The target is V-type ATP synthase subunit F from Bacillota: MPKYKIAVIGDKDSILGFKTIGVDTYPVTSSEEALAVLKKLAASDCGVIFLTEELAGELEDVVNELNKRFLPAVVLIPNSKGTLGIGIDQIKKNVEKAIGADILFRKEG

The starting antibody Fv, numbered sequentially along each chain (H: heavy, L: light, target residues unprefixed), is: VH: QVQLVQSGAEVKKPGASVKVSCKAFGYTFTGFNMHWVRQAPGQGLEWVGWIRPFNGNTKYAQKFQGRVTMTRDTSISTAYMELSRLRSDDTAVYYCAREGYHLKEDDDEVWGQGTMVTVSS VL: DIQMTQSPSSVSASVGDRVTIACRASQDIKKFLNWYQQRPGKAPQLLIYAASKLASGVPSRFSGSGSGTDFTLTINSLQPEDFATYYCQQYFTIEYTFGGGTKLEIK

Predicted structure:
Amino acid sequence: MPKYKIAVIGDKDSILGFKTIGVDTYPVTSSEEALAVLKKLAASDCGVIFLTEELAGELEDVVNELNKRFLPAVVLIPNSKGTLGIGIDQIKKNVEKAIGADILFRKEG
Amino acid sequence: QVQLVQSGAEVKKPGASVKVSCKAFGYTFTGFNMHWVRQAPGQGLEWVGWIRPFNGNTKYAQKFQGRVTMTRDTSISTAYMELSRLRSDDTAVYYCAREGYHLKEDDDEVWGQGTMVTVSS
Amino acid sequence: DIQMTQSPSSVSASVGDRVTIACRASQDIKKFLNWYQQRPGKAPQLLIYAASKLASGVPSRFSGSGSGTDFTLTINSLQPEDFATYYCQQYFTIEYTFGGGTKLEIK
């Protein structure tokens, strides 16, 4: 079973704090750029992709399709300040519950 | 560079199956989705489906559900498309195409040269 | 499913002319549209992505515009090598949908 990574896509301010917990961060400035990053990550070794809600609204069809049938799981996060420490722990727990534990256990390095 | 090299032309009878191969060179095979597109003589382009080589996940166009199977062998960087219960209207050139993302110079779209499949009695 | 409609199905023009080709999507696809050129006997080649961005190595006489549902490919100062069929293709979803194509014939 290949190791899966966790990534986050969004505006710089909303995703800044994810670096501190080992999540690969992809700052984007437009929905066009966000779609390209989302598709590239969805084709590769990502198992979970966090996506800010504002961008998700512009990419609803792709997000819904990815979540119906295929890894990766796309999980929405609010557009807010980049500090999400407590929220990130809850997100990890929810994802582990929904899709299995092994995807997430490797990242605290 | 980056290139996709497809297997040679095939002639089949109705009711048979065909399996077309697409070997990838010059890039990380498991980092990109692979699409299959066909074109009947004198006709337009028709999407058949795609595969995610990293884990083998697929999606097929509704028209081909139940007749197409897309697979890959990551040890030799090769994708396959198999079409069963062939009919004369399956006569077409079949292309593989690496999905492009346009985030950097070396992640652009790439097409194979095409494989002619002829279905005739 | 998203349907893509191209017009015209064919066009005749002379070297040096300006040609426009239209593509319409059955729903809002934002700017997620490709344009391809296909010469006889060859695989399609990407010309334009994201509705308006030139692919690498594509001459500047090609341009694309539009968003939402209505898109246009323009070829300025038509050259003999531009004789080909042109396809639009949406990538707003994870599946692709192609337009029916426009055959450009040089008088």

All structures and effects described here come from a structural model and are plausible predictions, not measurements.

L:F92K, in CDR-L3, improves predicted binding over the start. The phenylalanine rests against D61 on a target helix, whereas the lysine forms a salt bridge with it, so the gain probably comes from matching an acidic site with a positive charge. Nearby, L:K30 reaches E58, and L:T93 trades its backbone hydrogen bond to K39 for contact with D61. This variant becomes the running best.

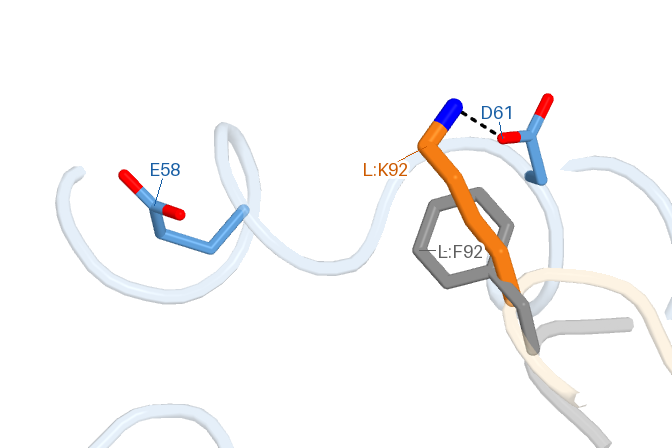
L:F92K beside E58 and D61, with the old side chain in gray, the new one in orange and target residues in blue. Each close-up shows one of several predicted models, with close polar atoms joined by dashes; only those that persist from model to model count as bonds in the text.

H:F54L/L:F32V/L:I94V comes out far behind the running best in the prediction. In CDR-L1, the L:F32 ring covers S31, E32, L35 and L59, but valine reaches only E32. H:L54 loses Y4, and although L:V94 adds contacts with D61 and V62, the L:K92 salt bridge disappears. Uncovering the two target leucines is a plausible cost, though the mutations are not separated here.

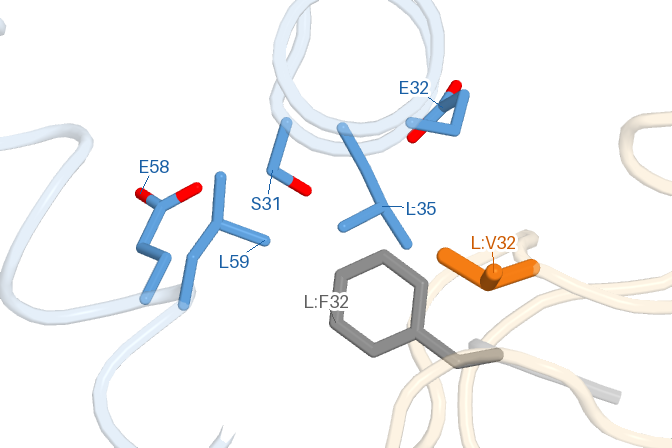
L:F32V with S31, E32, L35, E58 and L59.

L:I94L leaves predicted binding essentially unchanged. In this CDR-L3 position, isoleucine touches E65, while leucine also reaches the nonpolar V62 and L66 along the same helix. The wider contact brings no clear advantage, and the running best stays.

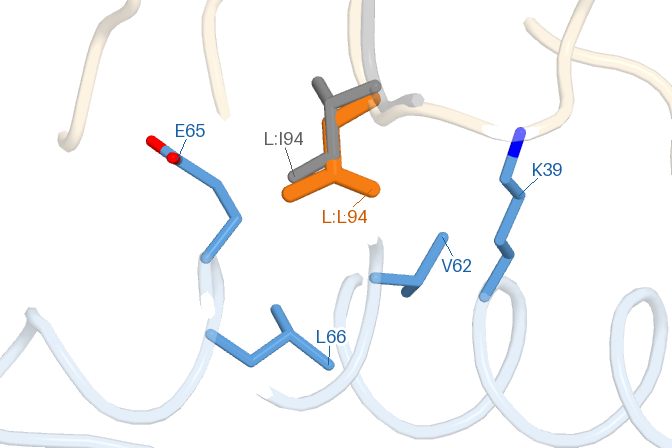
L:I94L with K39, V62, E65 and L66.

H:R52K, in CDR-H2, ranks about level with the running best and is not kept. Arginine donates hydrogen bonds to the backbone of A42, S44 and L71. Lysine retains the bond to A42 and the contact with A43, suggesting that the other bonds are dispensable.

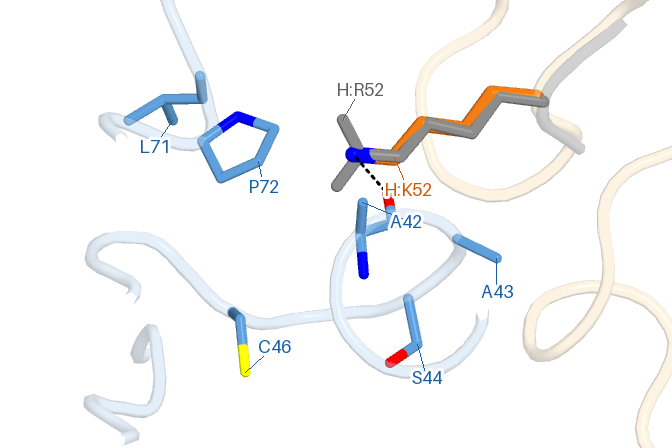
H:R52K near A42, A43, S44 and L71.

H:F32I is expected neither to help nor to hurt, and is set aside. Both side chains only graze A43 from CDR-H1, so the ring appears to contribute little to the interface.

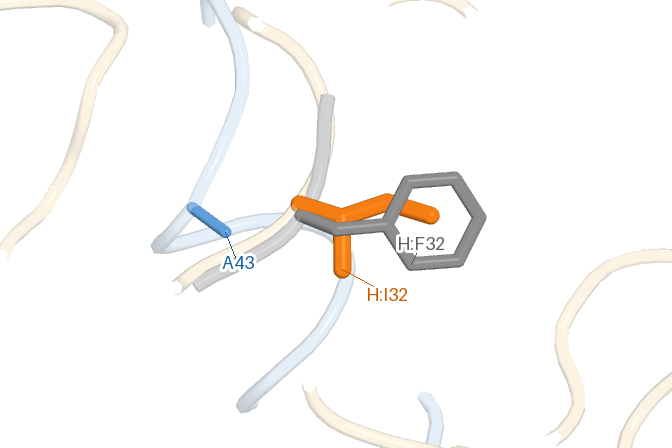
H:F32I next to A43.

H:T58I/H:Y101A/L:Y91F is much less likely to bind, by the model. In CDR-H3, H:Y101 lies against K39 and K40, whose long aliphatic stems suit an aromatic ring; alanine touches A36 and K40 but leaves K39. H:I58 loses a backbone hydrogen bond to R69, while L:F91 preserves the tyrosine's contacts with L35 and K39. The heavy-chain mutations therefore seem the likelier causes.

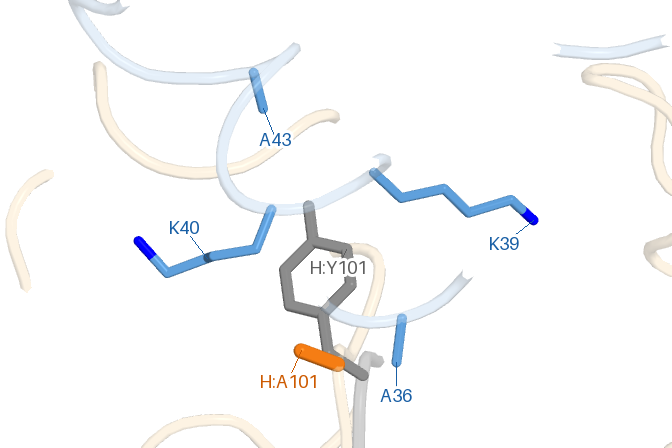
H:Y101A with A36, K39, K40 and A43.

With H:N33D/H:Y101I/H:K104I, predicted binding is reduced. H:D33 still touches A43, H:I101 keeps both lysines and adds A36, and H:I104 removes a positive charge near K40 without making any stable contact. H:R52 loses its bonds to S44 and L71, but that loss is tolerated in H:R52K. The contacts do not clearly explain the decline.

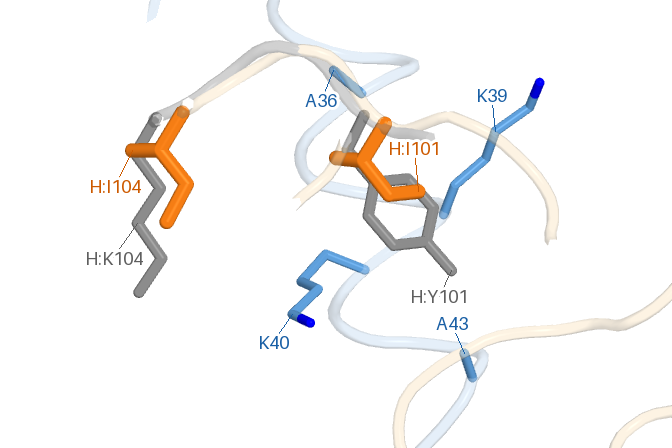
H:Y101I and H:K104I with A36, K39, K40 and A43.

H:R52L/H:Y101R/L:Y91H ranks far lower than the running best. H:L52 sits against A42 and A43, but its side chain cannot hydrogen-bond to the target backbone. H:R101 leaves K39 and brings a positive charge toward K40, and L:H91 hydrogen-bonds to K39 but gives up L35. Any of these changes could contribute, and a new salt bridge from H:E99 to K39 evidently does not compensate.

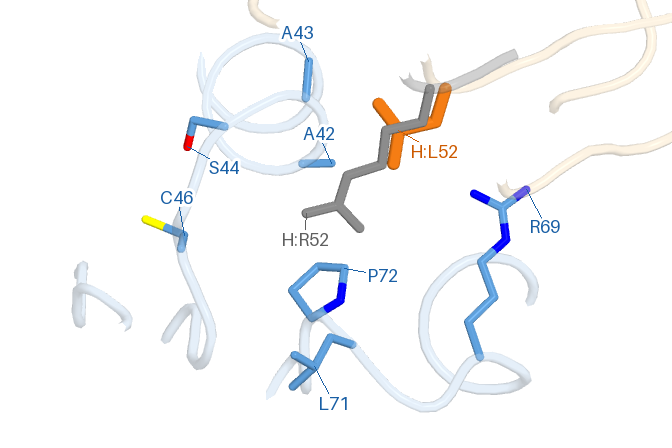
H:R52L near A42, A43, S44, R69 and L71.

H:N33I, in CDR-H1, is expected to hurt. Asparagine and isoleucine both contact A43, and H:E99 gains a salt bridge with K39, so the contacts offer no obvious reason. A side chain branched close to the backbone may fit this site poorly.

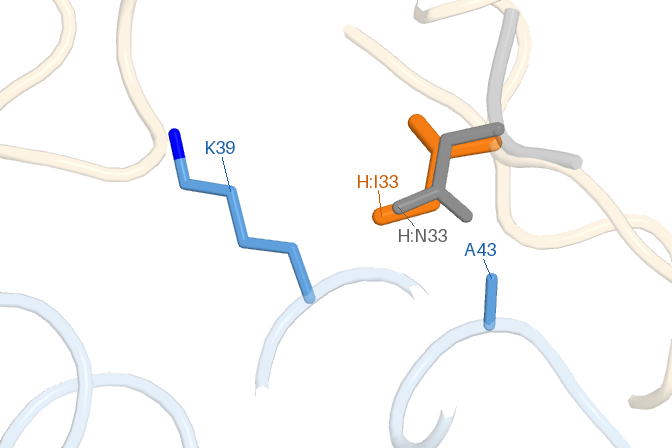
H:N33I beside K39 and A43.

H:G31Y/H:Y101R/H:D107N falls far behind in the prediction. The model cannot place this variant reliably, so its contacts are unknown. In the running best, H:G31 skims K40, A43 and S44, H:Y101 lies on K39 and K40, and H:D107 forms a salt bridge with K40. Adding a positive charge and removing a negative one beside these lysines is probably unfavorable, and the new tyrosine may also crowd the surface.

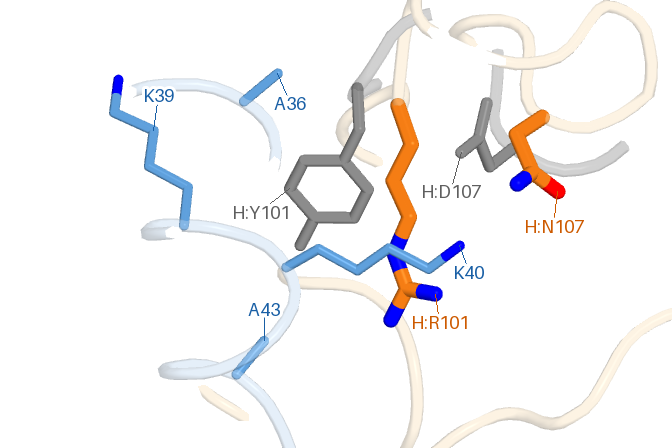
H:Y101R and H:D107N laid onto the earlier design's pose, with A36, K39, K40 and A43.

H:N33W/H:N57D/L:I94L comes out ahead in the prediction and becomes the running best, with L:F92K retained. The larger H:W33 keeps the contact with A43, extends to L66 and hydrogen-bonds to the K39 backbone. In CDR-H2, H:D57 lies against R69 as the asparagine does, but adds a salt bridge. L:L94 again spans V62, E65 and L66. Elsewhere, H:E99 pairs with K39, and H:R52 lets go of A43 and S44. Because L:I94L is neutral alone, the gain probably involves one or both heavy-chain mutations, though neither is isolated.

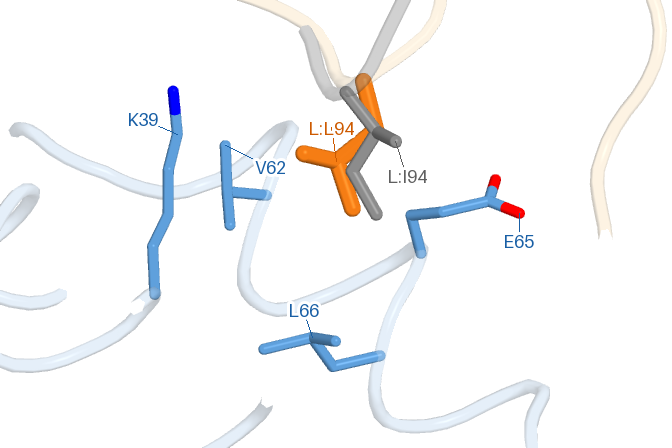
L:I94L within the triple variant, with K39, V62, E65 and L66.

H:R52G/L:K31N/L:L94Q ranks lower than this new running best. Glycine at H:52 removes the hydrogen bonds to the backbone of A42 and L71, L:N31 largely withdraws from E32, and the polar L:Q94 keeps V62 and E65 but loses L66. The H:D57 salt bridge also disappears. The cost cannot be assigned to a single mutation.

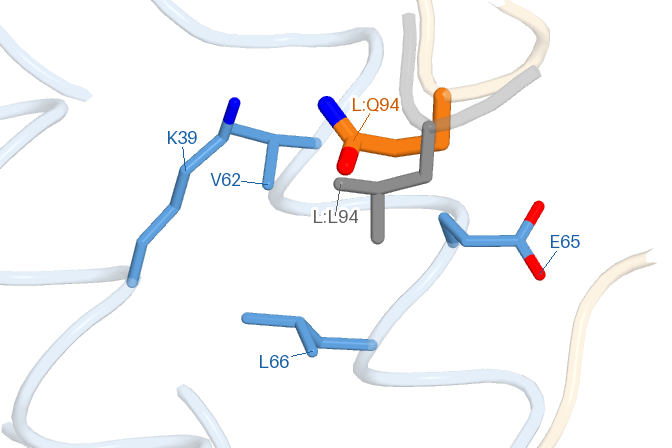
L:L94Q with K39, V62, E65 and L66.

H:R52N is about as likely to bind as the running best, by the model, and is not carried forward. Asparagine loses the bond to L71 but keeps the one to A42 and touches A43. As with lysine, a donor for the A42 backbone appears sufficient. The H:D57 salt bridge is lost here too, which suggests that it is not essential.

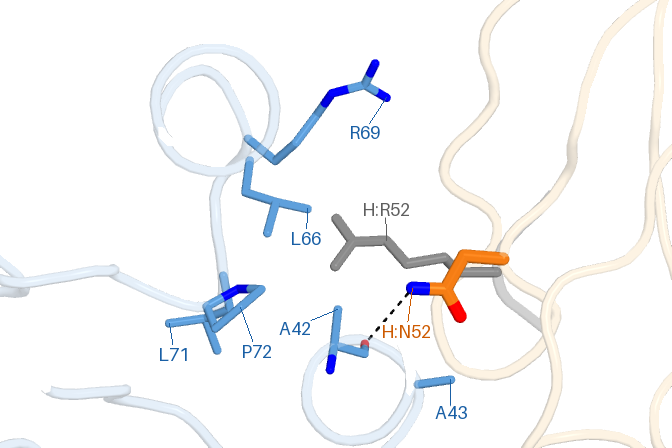
H:R52N near A42, A43, R69 and L71.

With H:F54R, in CDR-H2, predicted binding is about the same, and the running best stands. Phenylalanine lies against the loop residues Y4, S44 and D45. Arginine keeps S44 and D45 but forms no salt bridge with the aspartate, so its charge seems to add little.

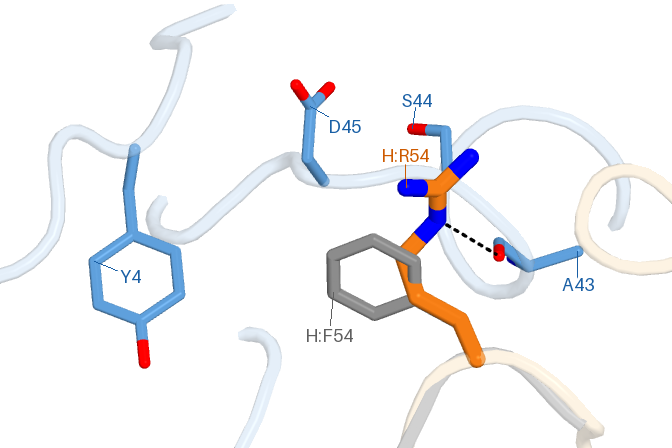
H:F54R with Y4, A43, S44 and D45.

H:F54V ranks alongside the running best without replacing it. The smaller valine gives up Y4 and D45 and settles against A43 and S44. Together with the arginine result, this suggests that the site does not require an aromatic ring.

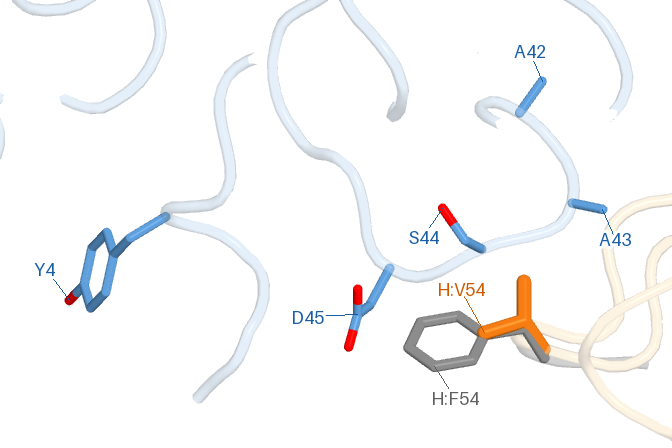
H:F54V with Y4, A42, A43, S44 and D45.

The overall best design, H:N33W/H:N57D/L:F92K/L:I94L, ranks far higher than the start and has a confidently predicted interface: VH: QVQLVQSGAEVKKPGASVKVSCKAFGYTFTGFWMHWVRQAPGQGLEWVGWIRPFNGDTKYAQKFQGRVTMTRDTSISTAYMELSRLRSDDTAVYYCAREGYHLKEDDDEVWGQGTMVTVSS VL: DIQMTQSPSSVSASVGDRVTIACRASQDIKKFLNWYQQRPGKAPQLLIYAASKLASGVPSRFSGSGSGTDFTLTINSLQPEDFATYYCQQYKTLEYTFGGGTKLEIK

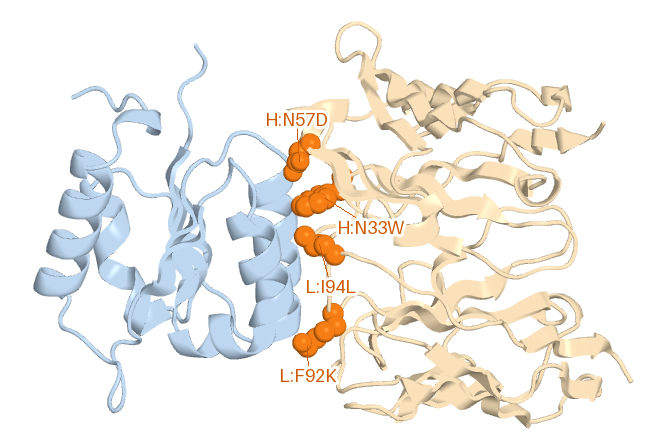
The final complex, with the target in pale blue, the binder in pale orange and side chains that differ from the start as orange spheres.

Against this target, the predictions favor a binder that complements the surface charges while covering the nonpolar residues between them. The clearest single preference is lysine at L:92, opposite D61. Tryptophan at H:33, reaching the K39 backbone and L66, and aspartate at H:57, facing R69, are favored as a set with leucine at L:94, which is neutral alone. The best design also keeps H:Y101 on K39 and K40, acidic H:E99 and H:D107 beside those lysines, and L:F32 over L35 and L59. H:52 appears to need only a hydrogen-bond donor for the A42 backbone, while H:32 and H:54 tolerate the single substitutions tried.

The predictions argue against isoleucine at H:33. Less certainly, since these changes occur only in combinations, they also disfavor replacing H:Y101, shrinking L:F32, removing the donor at H:52 and making CDR-H3 more positive near K39 and K40.